Engineer: The target is the Pseudomonas glycine cleavage system H protein: MSELRFTVDHEWLRAEADGSITVGITPYAQESLGDVVFVQLPDLQAYTQHAEVSVVESVKAASSINMPLDGEVVEVNSVLDDTPELVNEDALGAGWFFRFIPQDADAIHGLLDQDAYDRLIKANAQA

The starting minibinder is: SMEKIIAALKEVQKVRVAIKALKKAFEGDEGIVGSLSDADSDIWALHDALMAQLFKEYEEEQNN

A model of the two together, with the target as the first chain:
Amino acid sequence: MSELRFTVDHEWLRAEADGSITVGITPYAQESLGDVVFVQLPDLQAYTQHAEVSVVESVKAASSINMPLDGEVVEVNSVLDDTPELVNEDALGAGWFFRFIPQDADAIHGLLDQDAYDRLIKANAQA
Amino acid sequence: SMEKIIAALKEVQKVRVAIKALKKAFEGDEGIVGSLSDADSDIWALHDALMAQLFKEYEEEQNN
């Protein structure tokens, strides 16, 4: 059931049955950003972990999305070019950003699980 | 209004998508790709101006 993994930068990752990984930003992240008005999606190419691959701009802030694991971007959610507000409306679903093939299929298991992520965002709220 | 600016940003994005498609279609034609790159720079400048105005209007609403 669970399957979602997370980064400390508030990206979520979902491993797909075909071996690809879908990436978006969490409900916590989109709530902090505010109303999203623009998304710059990545190119279809290989990236190393931590490379900047996307930018999200809202009515009040801009944020970078970094490549969560080494891999190759094979698909982007081009609907966000016309309808960036999906990031707010359905962050875990239709608001996905891109899909990539990881260089190491097991690397995703080194990322935060749901419980670890929940602790991270609760600690941030207390600060 | 912020709604007008947000609608404009969506139209600007359609132009950037079209420019990207044209650059792919004319790949290898240095003259055409160069002209498209110049247009892309102007479109990004317009995007930045619209974002600056959007931030200004957002701040004005927060101060009321």

Where do they meet?

Analyst: Two binder helices cover the target's strand residues Val37 and Phe38 and loop residue Val59. Around this hydrophobic patch lie the target's acidic Asp35, Asp43, Glu57, Asp81, Asp82 and Glu85. All structures and binding effects here are computed, not measured.

Engineer: The first round makes I6T and L9V in helix 1, where both original residues touch target Val37. What happens?

Analyst: Predicted affinity is about unchanged, so the start remains the running best. Thr6 keeps its contact and Val9 grazes target Val37 and Phe38, suggesting some tolerance for smaller side chains.

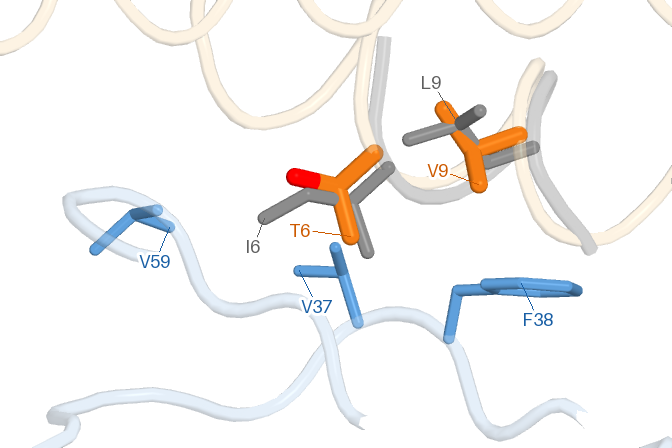
I6T and L9V, with old side chains gray, new ones orange, and target Val37, Phe38 and Val59 blue. Dashes in these pictures mark polar contacts in a single prediction; the text goes by what most predictions agree on, which may be fewer bonds.

Engineer: And H47W with M51R in helix 2? His47 touches target Phe38 and hydrogen-bonds to Glu57; Met51 lies against target Val37 and Glu57.

Analyst: The pair is predicted to destabilize the complex greatly. No reliable binding mode emerges, perhaps because the larger residues crowd the interface.

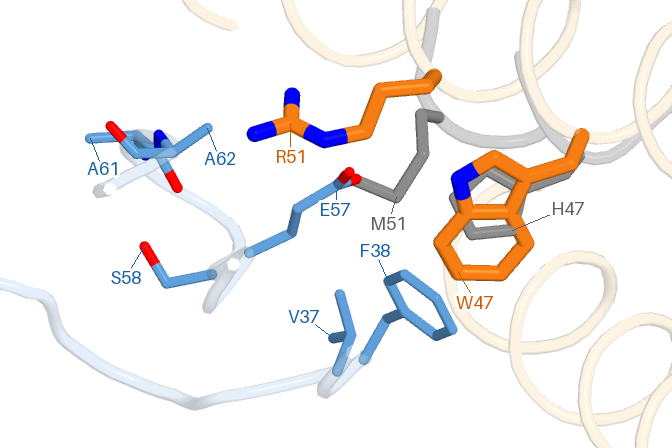
H47W and M51R near target Val37, Phe38 and Glu57.

Engineer: What about V17Y, where helix 1 meets target Asp81?

Analyst: A large predicted loss. The binder cannot be placed with confidence; the ring may be too bulky here.

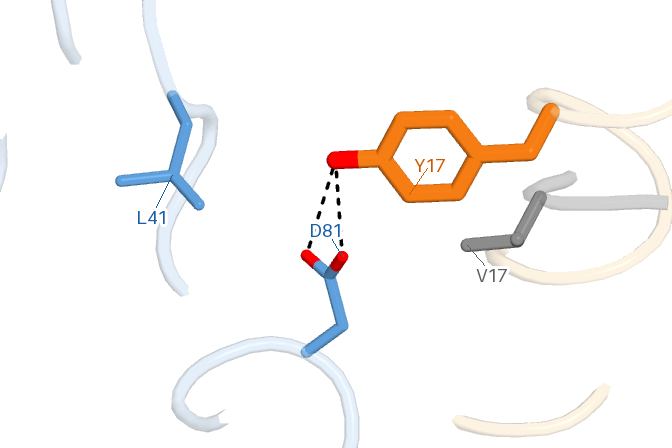
V17Y beside target Leu41 and Asp81.

Engineer: Suppose V17Y comes with M51H, replacing the methionine against target Val37 and Glu57?

Analyst: Predicted affinity decreases sharply. Placement is again uncertain, and Tyr17 alone could account for that.

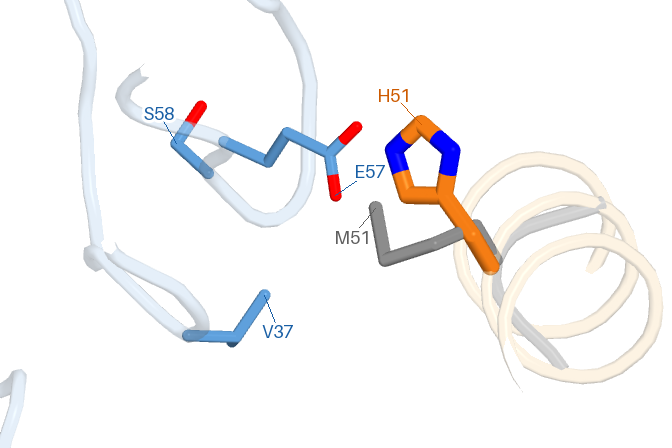
M51H overlaid on the earlier pose, near target Val37, Glu57 and Ser58.

Engineer: And V17Y with Y58V, whose original helix 2 tyrosine rests on target Val59 and Lys60?

Analyst: This is predicted to impair binding severely, with no dependable arrangement. Since Tyr17 is present, it says little about Val58.

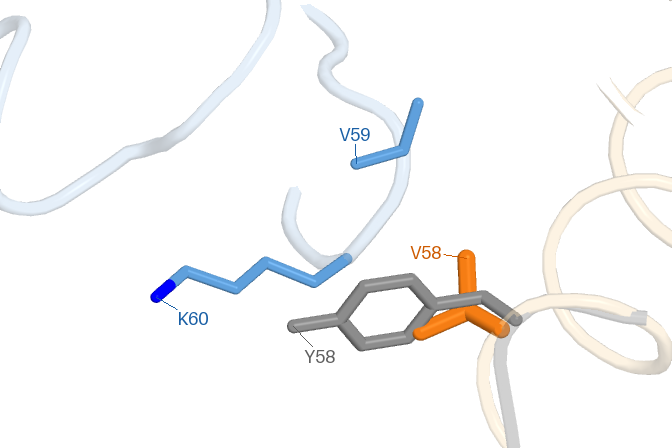
Y58V overlaid on the earlier pose, beside target Val59 and Lys60.

Engineer: Next come V17I, facing target Asp81, and F55R, replacing a helix 2 ring against target Val59 and Lys60.

Analyst: They are predicted to improve binding, and both enter the running best. Ile17 keeps its contact, while Arg55 hydrogen-bonds to the backbone of target Ser58 and Ala61. Arginine plausibly suits exposed carbonyls there, though neither change is isolated.

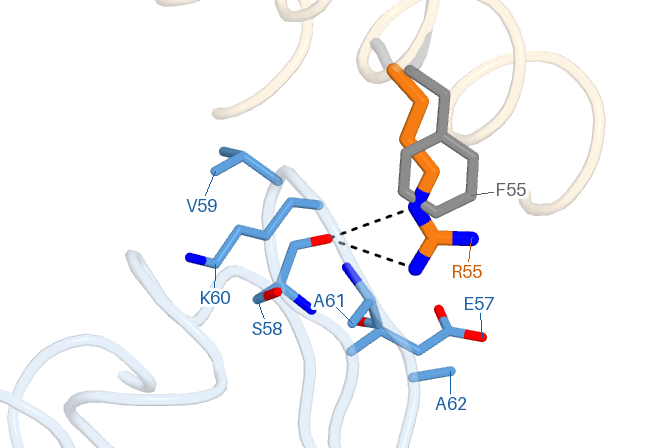
F55R beside target Ser58, Val59, Lys60 and Ala61.

Engineer: What of I6K with D40S? Ile6 touches target Val37; Asp40, in helix 2, has no lasting target contact.

Analyst: Predicted affinity increases, and both carry forward. Lys6 still touches target Val37 and adds a salt bridge to Asp35. Binder Ser40 gains no partner, but removing a negative charge may also help against this acidic surface.

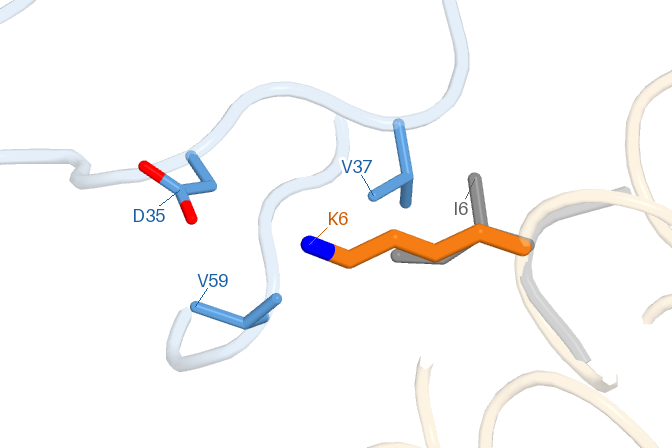
I6K near target Asp35, Val37 and Val59.

Engineer: Then Q13N? This helix 1 glutamine contacts target Phe38 and hydrogen-bonds to Asp81.

Analyst: It is predicted to stabilize the complex and joins the running best. Asn13 stays against target Phe38 and bonds to the backbone of Asp81, which the shorter amide may reach more comfortably.

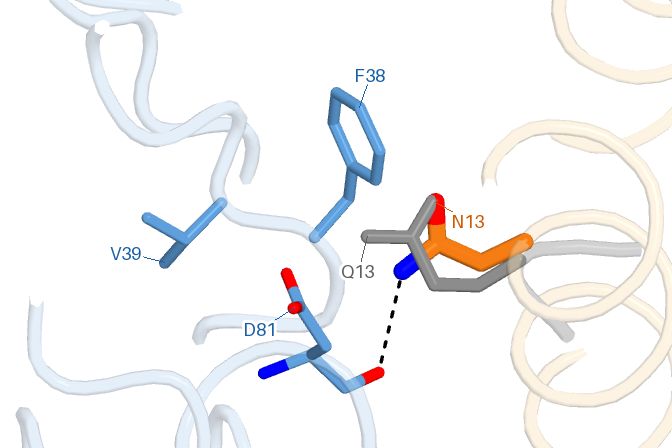
Q13N among target Phe38, Val39 and Asp81.

Engineer: How about R16P and I43M? Arg16 in helix 1 leans on target Phe38; Ile43 in helix 2 has no persistent target partner.

Analyst: The predicted effect is strongly negative. Neither new residue engages the target, binder Lys10 and Asn13 lose their bonds to its backbone, and Trp44 leaves target Gln40. Proline probably distorts helix 1.

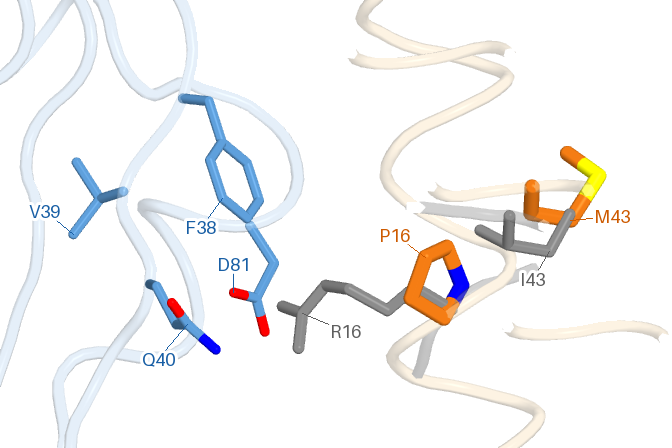
R16P and I43M with target Phe38, Gln40 and Asp81.

Engineer: And K20R with R55S? Lys20 in helix 1 pairs with target Asp43, and Arg55 bonds to the target backbone.

Analyst: A predicted loss. Arg20 drops the salt bridge, Ser55 only brushes target Val59, and binder Lys10 loses its backbone bond. Serine seems too short, though either change could be responsible.

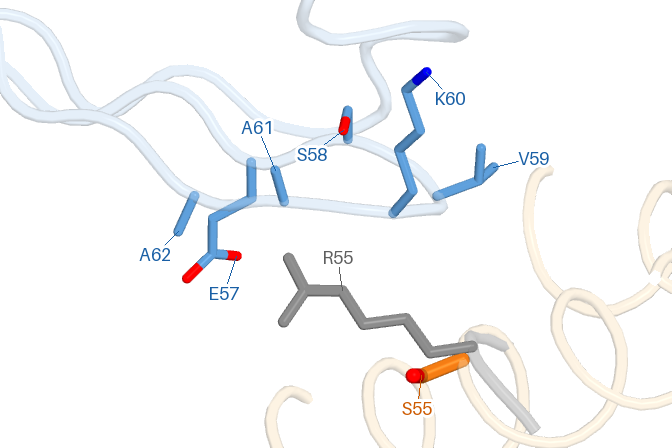
R55S near target Ser58, Val59 and Ala61.

Engineer: What about K10Y and W44L? Lys10 in helix 1 touches target Pro84, bonds to Asp82's backbone and pairs with Glu85. Trp44 in helix 2 covers target Phe38 and Gln40.

Analyst: Predicted affinity decreases steeply. Tyr10 hydrogen-bonds to target Asp82 but forms no salt bridge, and Leu44 disengages. Binder Lys6 also loses its salt bridge, and Leu9 its packing. Charge and aromatic surface may both matter.

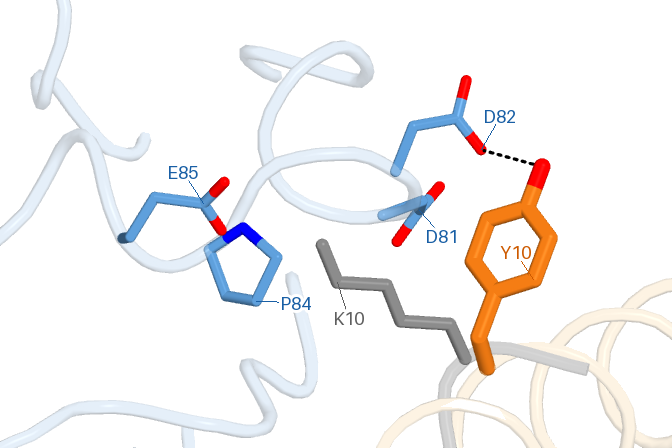
K10Y beside target Asp82, Pro84 and Glu85.

Engineer: Now K20Y, at the bridge to target Asp43, and L54F, where helix 2 meets target Val37 and Val59?

Analyst: They are predicted to destabilize the complex markedly. Both rings keep those neighbors, but the salt bridges from binder positions 6 and 20 vanish, as does Leu9's packing, and binder Asp48 approaches target Glu57. Extra bulk may shift the helices, bringing like charges together.

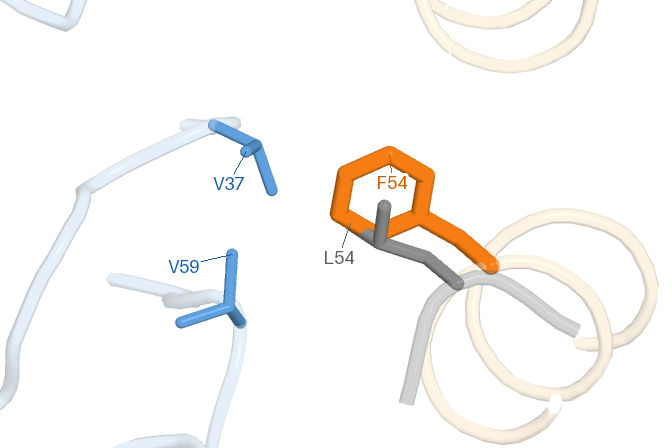
L54F with target Val37 and Val59.

Engineer: And A21E with M51I? Ala21 in helix 1 has no regular target contact; Met51 touches target Val37 and Glu57.

Analyst: The predicted effect is roughly neutral, so the running best stands. Glu21 stays unengaged, and Ile51 retains only target Glu57. Binder Arg55 gains contact with target Lys60, possibly offsetting binder Lys10's lost backbone bond and Asp48's approach to target Glu57.

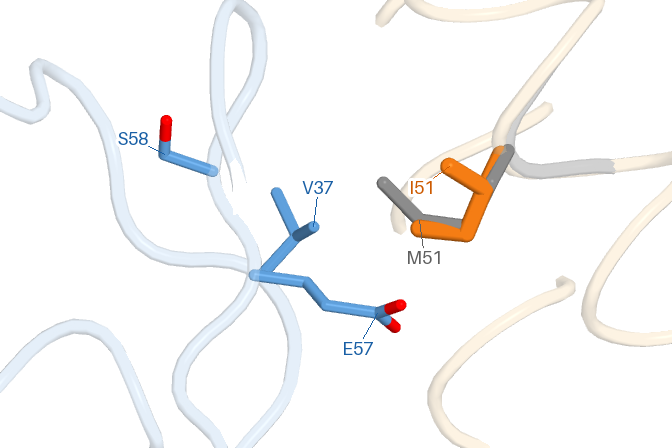
M51I near target Val37, Glu57 and Ser58.

Engineer: What if K10I and R55L replace the partners of target Glu85 and the Ser58 and Ala61 backbone?

Analyst: That is predicted to impair binding greatly. No trustworthy pose remains, plausibly because hydrocarbon side chains cannot supply either polar anchor.

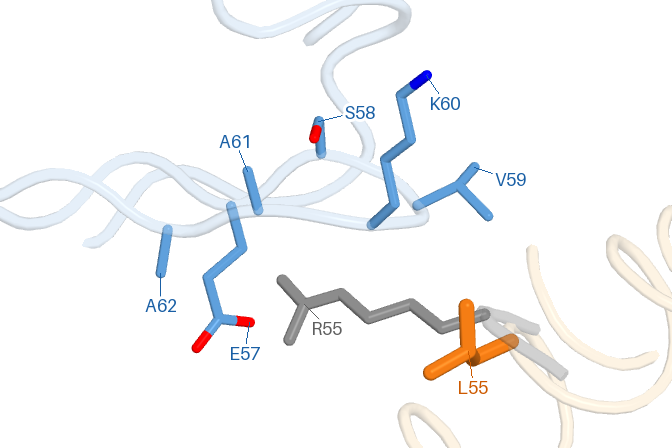
R55L beside target Ser58, Val59 and Ala61.

Engineer: How do I17T, against target Asp81, and R55Q, at those same backbone bonds, fare?

Analyst: Predicted affinity decreases. Thr17 loses its contact, and Gln55 bonds to target Ser58 but not Ala61. Glutamine appears to be only a partial substitute, although threonine may share the cost.

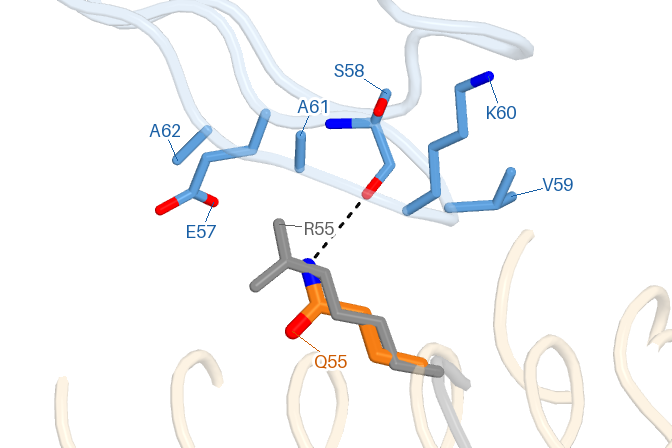
R55Q near target Ser58 and Ala61.

Engineer: Then H47I with R55V? His47 meets target Phe38 and Glu57, and Arg55 spans target Ser58 to Ala61.

Analyst: A large predicted loss. Ile47 keeps only target Phe38, Val55 skims target Val59, and binder Leu9 loses its packing. The missing hydrogen bonds are a likely cause.

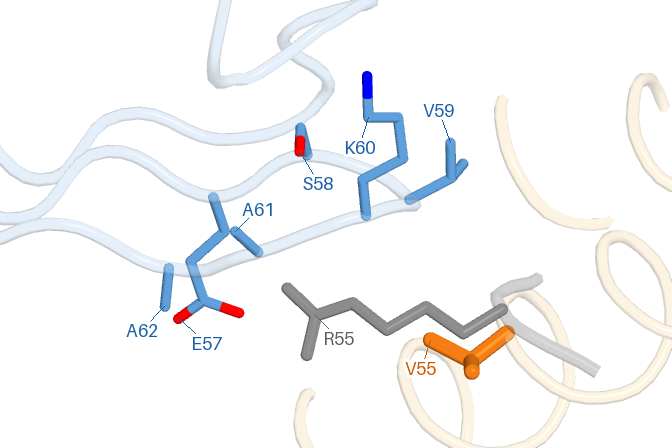
R55V with target Glu57, Ser58, Val59 and Ala61.

Engineer: What does R16Y do alone, replacing the arginine against target Phe38?

Analyst: Its predicted effect is strongly negative. Tyr16 makes no sustained contact, and binder Arg55 slips off target Val59. Arginine's flexible reach or positive charge may be needed, though the contacts hardly explain so large a drop.

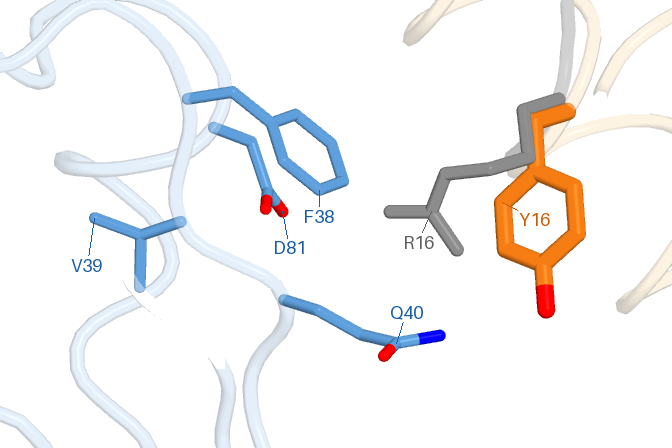
R16Y near target Phe38, Gln40 and Asp81.

Engineer: And K10G with R55A, at the contacts to target Asp82, Pro84 and Glu85 and to the Val59 loop?

Analyst: They are predicted to destabilize the complex severely. Gly10 loses its partners and Ala55 scarcely reaches target Val59. Both presumably lack the reach, and glycine may also loosen the helix.

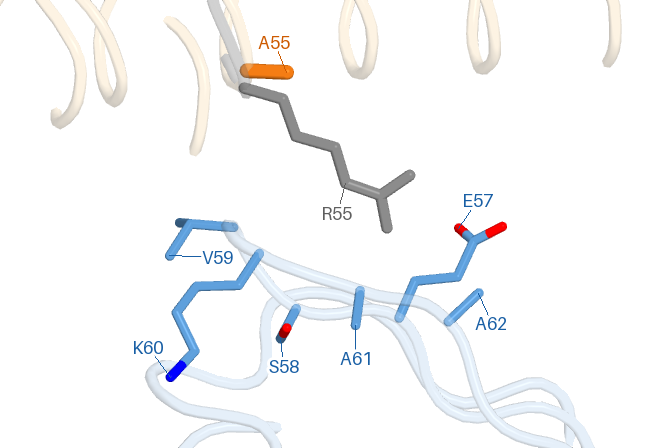
R55A beside target Ser58, Val59 and Ala61.

Engineer: What about H47G and Y58I? His47 contacts target Phe38 and Glu57, while Tyr58 covers target Val59 and Lys60.

Analyst: Predicted affinity decreases greatly. No convincing pose results, so lost ring packing and hydrogen bonding are only possible explanations.

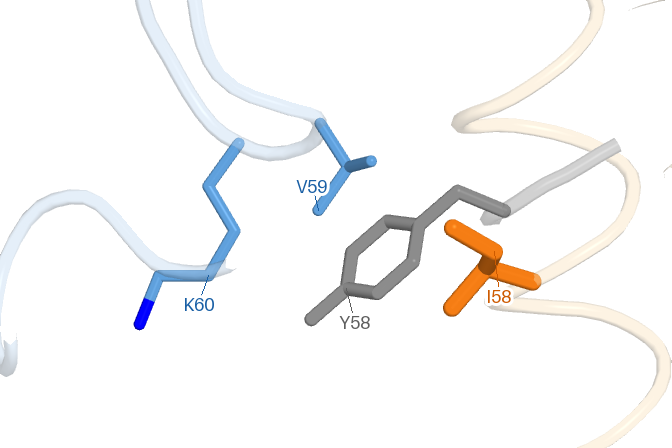
Y58I beside target Val59 and Lys60.

Engineer: Which design is best overall?

Analyst: The one carrying I6K, Q13N, V17I, D40S and F55R, a large predicted gain over the start with a confidently modeled interface: SMEKIKAALKEVNKVRIAIKALKKAFEGDEGIVGSLSDASSDIWALHDALMAQLRKEYEEEQNN

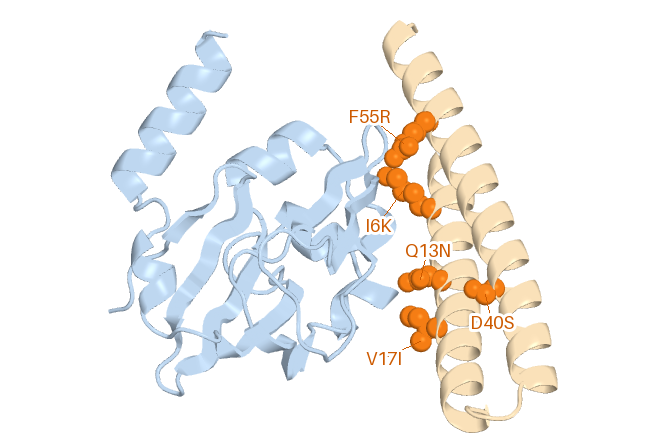
The final complex, with the target pale blue, the binder pale orange and changed side chains as orange spheres.

Engineer: So what does this target want from a binder?

Analyst: The predictions favor a covered hydrophobic patch ringed by polar anchors. Binder Met2, Leu9, Met51, Leu54 and Tyr58 cover target Val37 and Val59, while binder Arg16, Trp44 and His47 surround target Phe38. Lysines at binder positions 6, 10 and 20 pair with target Asp35, Glu85 and Asp43. A short amide at binder position 13 and arginine at 55 bond to the target backbone, and 17 suits a modest aliphatic residue. Positions 9 and 51 appear to tolerate some aliphatic variation.

The clearest things to avoid are tyrosines at 16 and 17. Paired changes also argue, less directly, against proline or glycine in the helices, extra bulk over the patch, and removing the salt bridges or hydrogen bonds around it.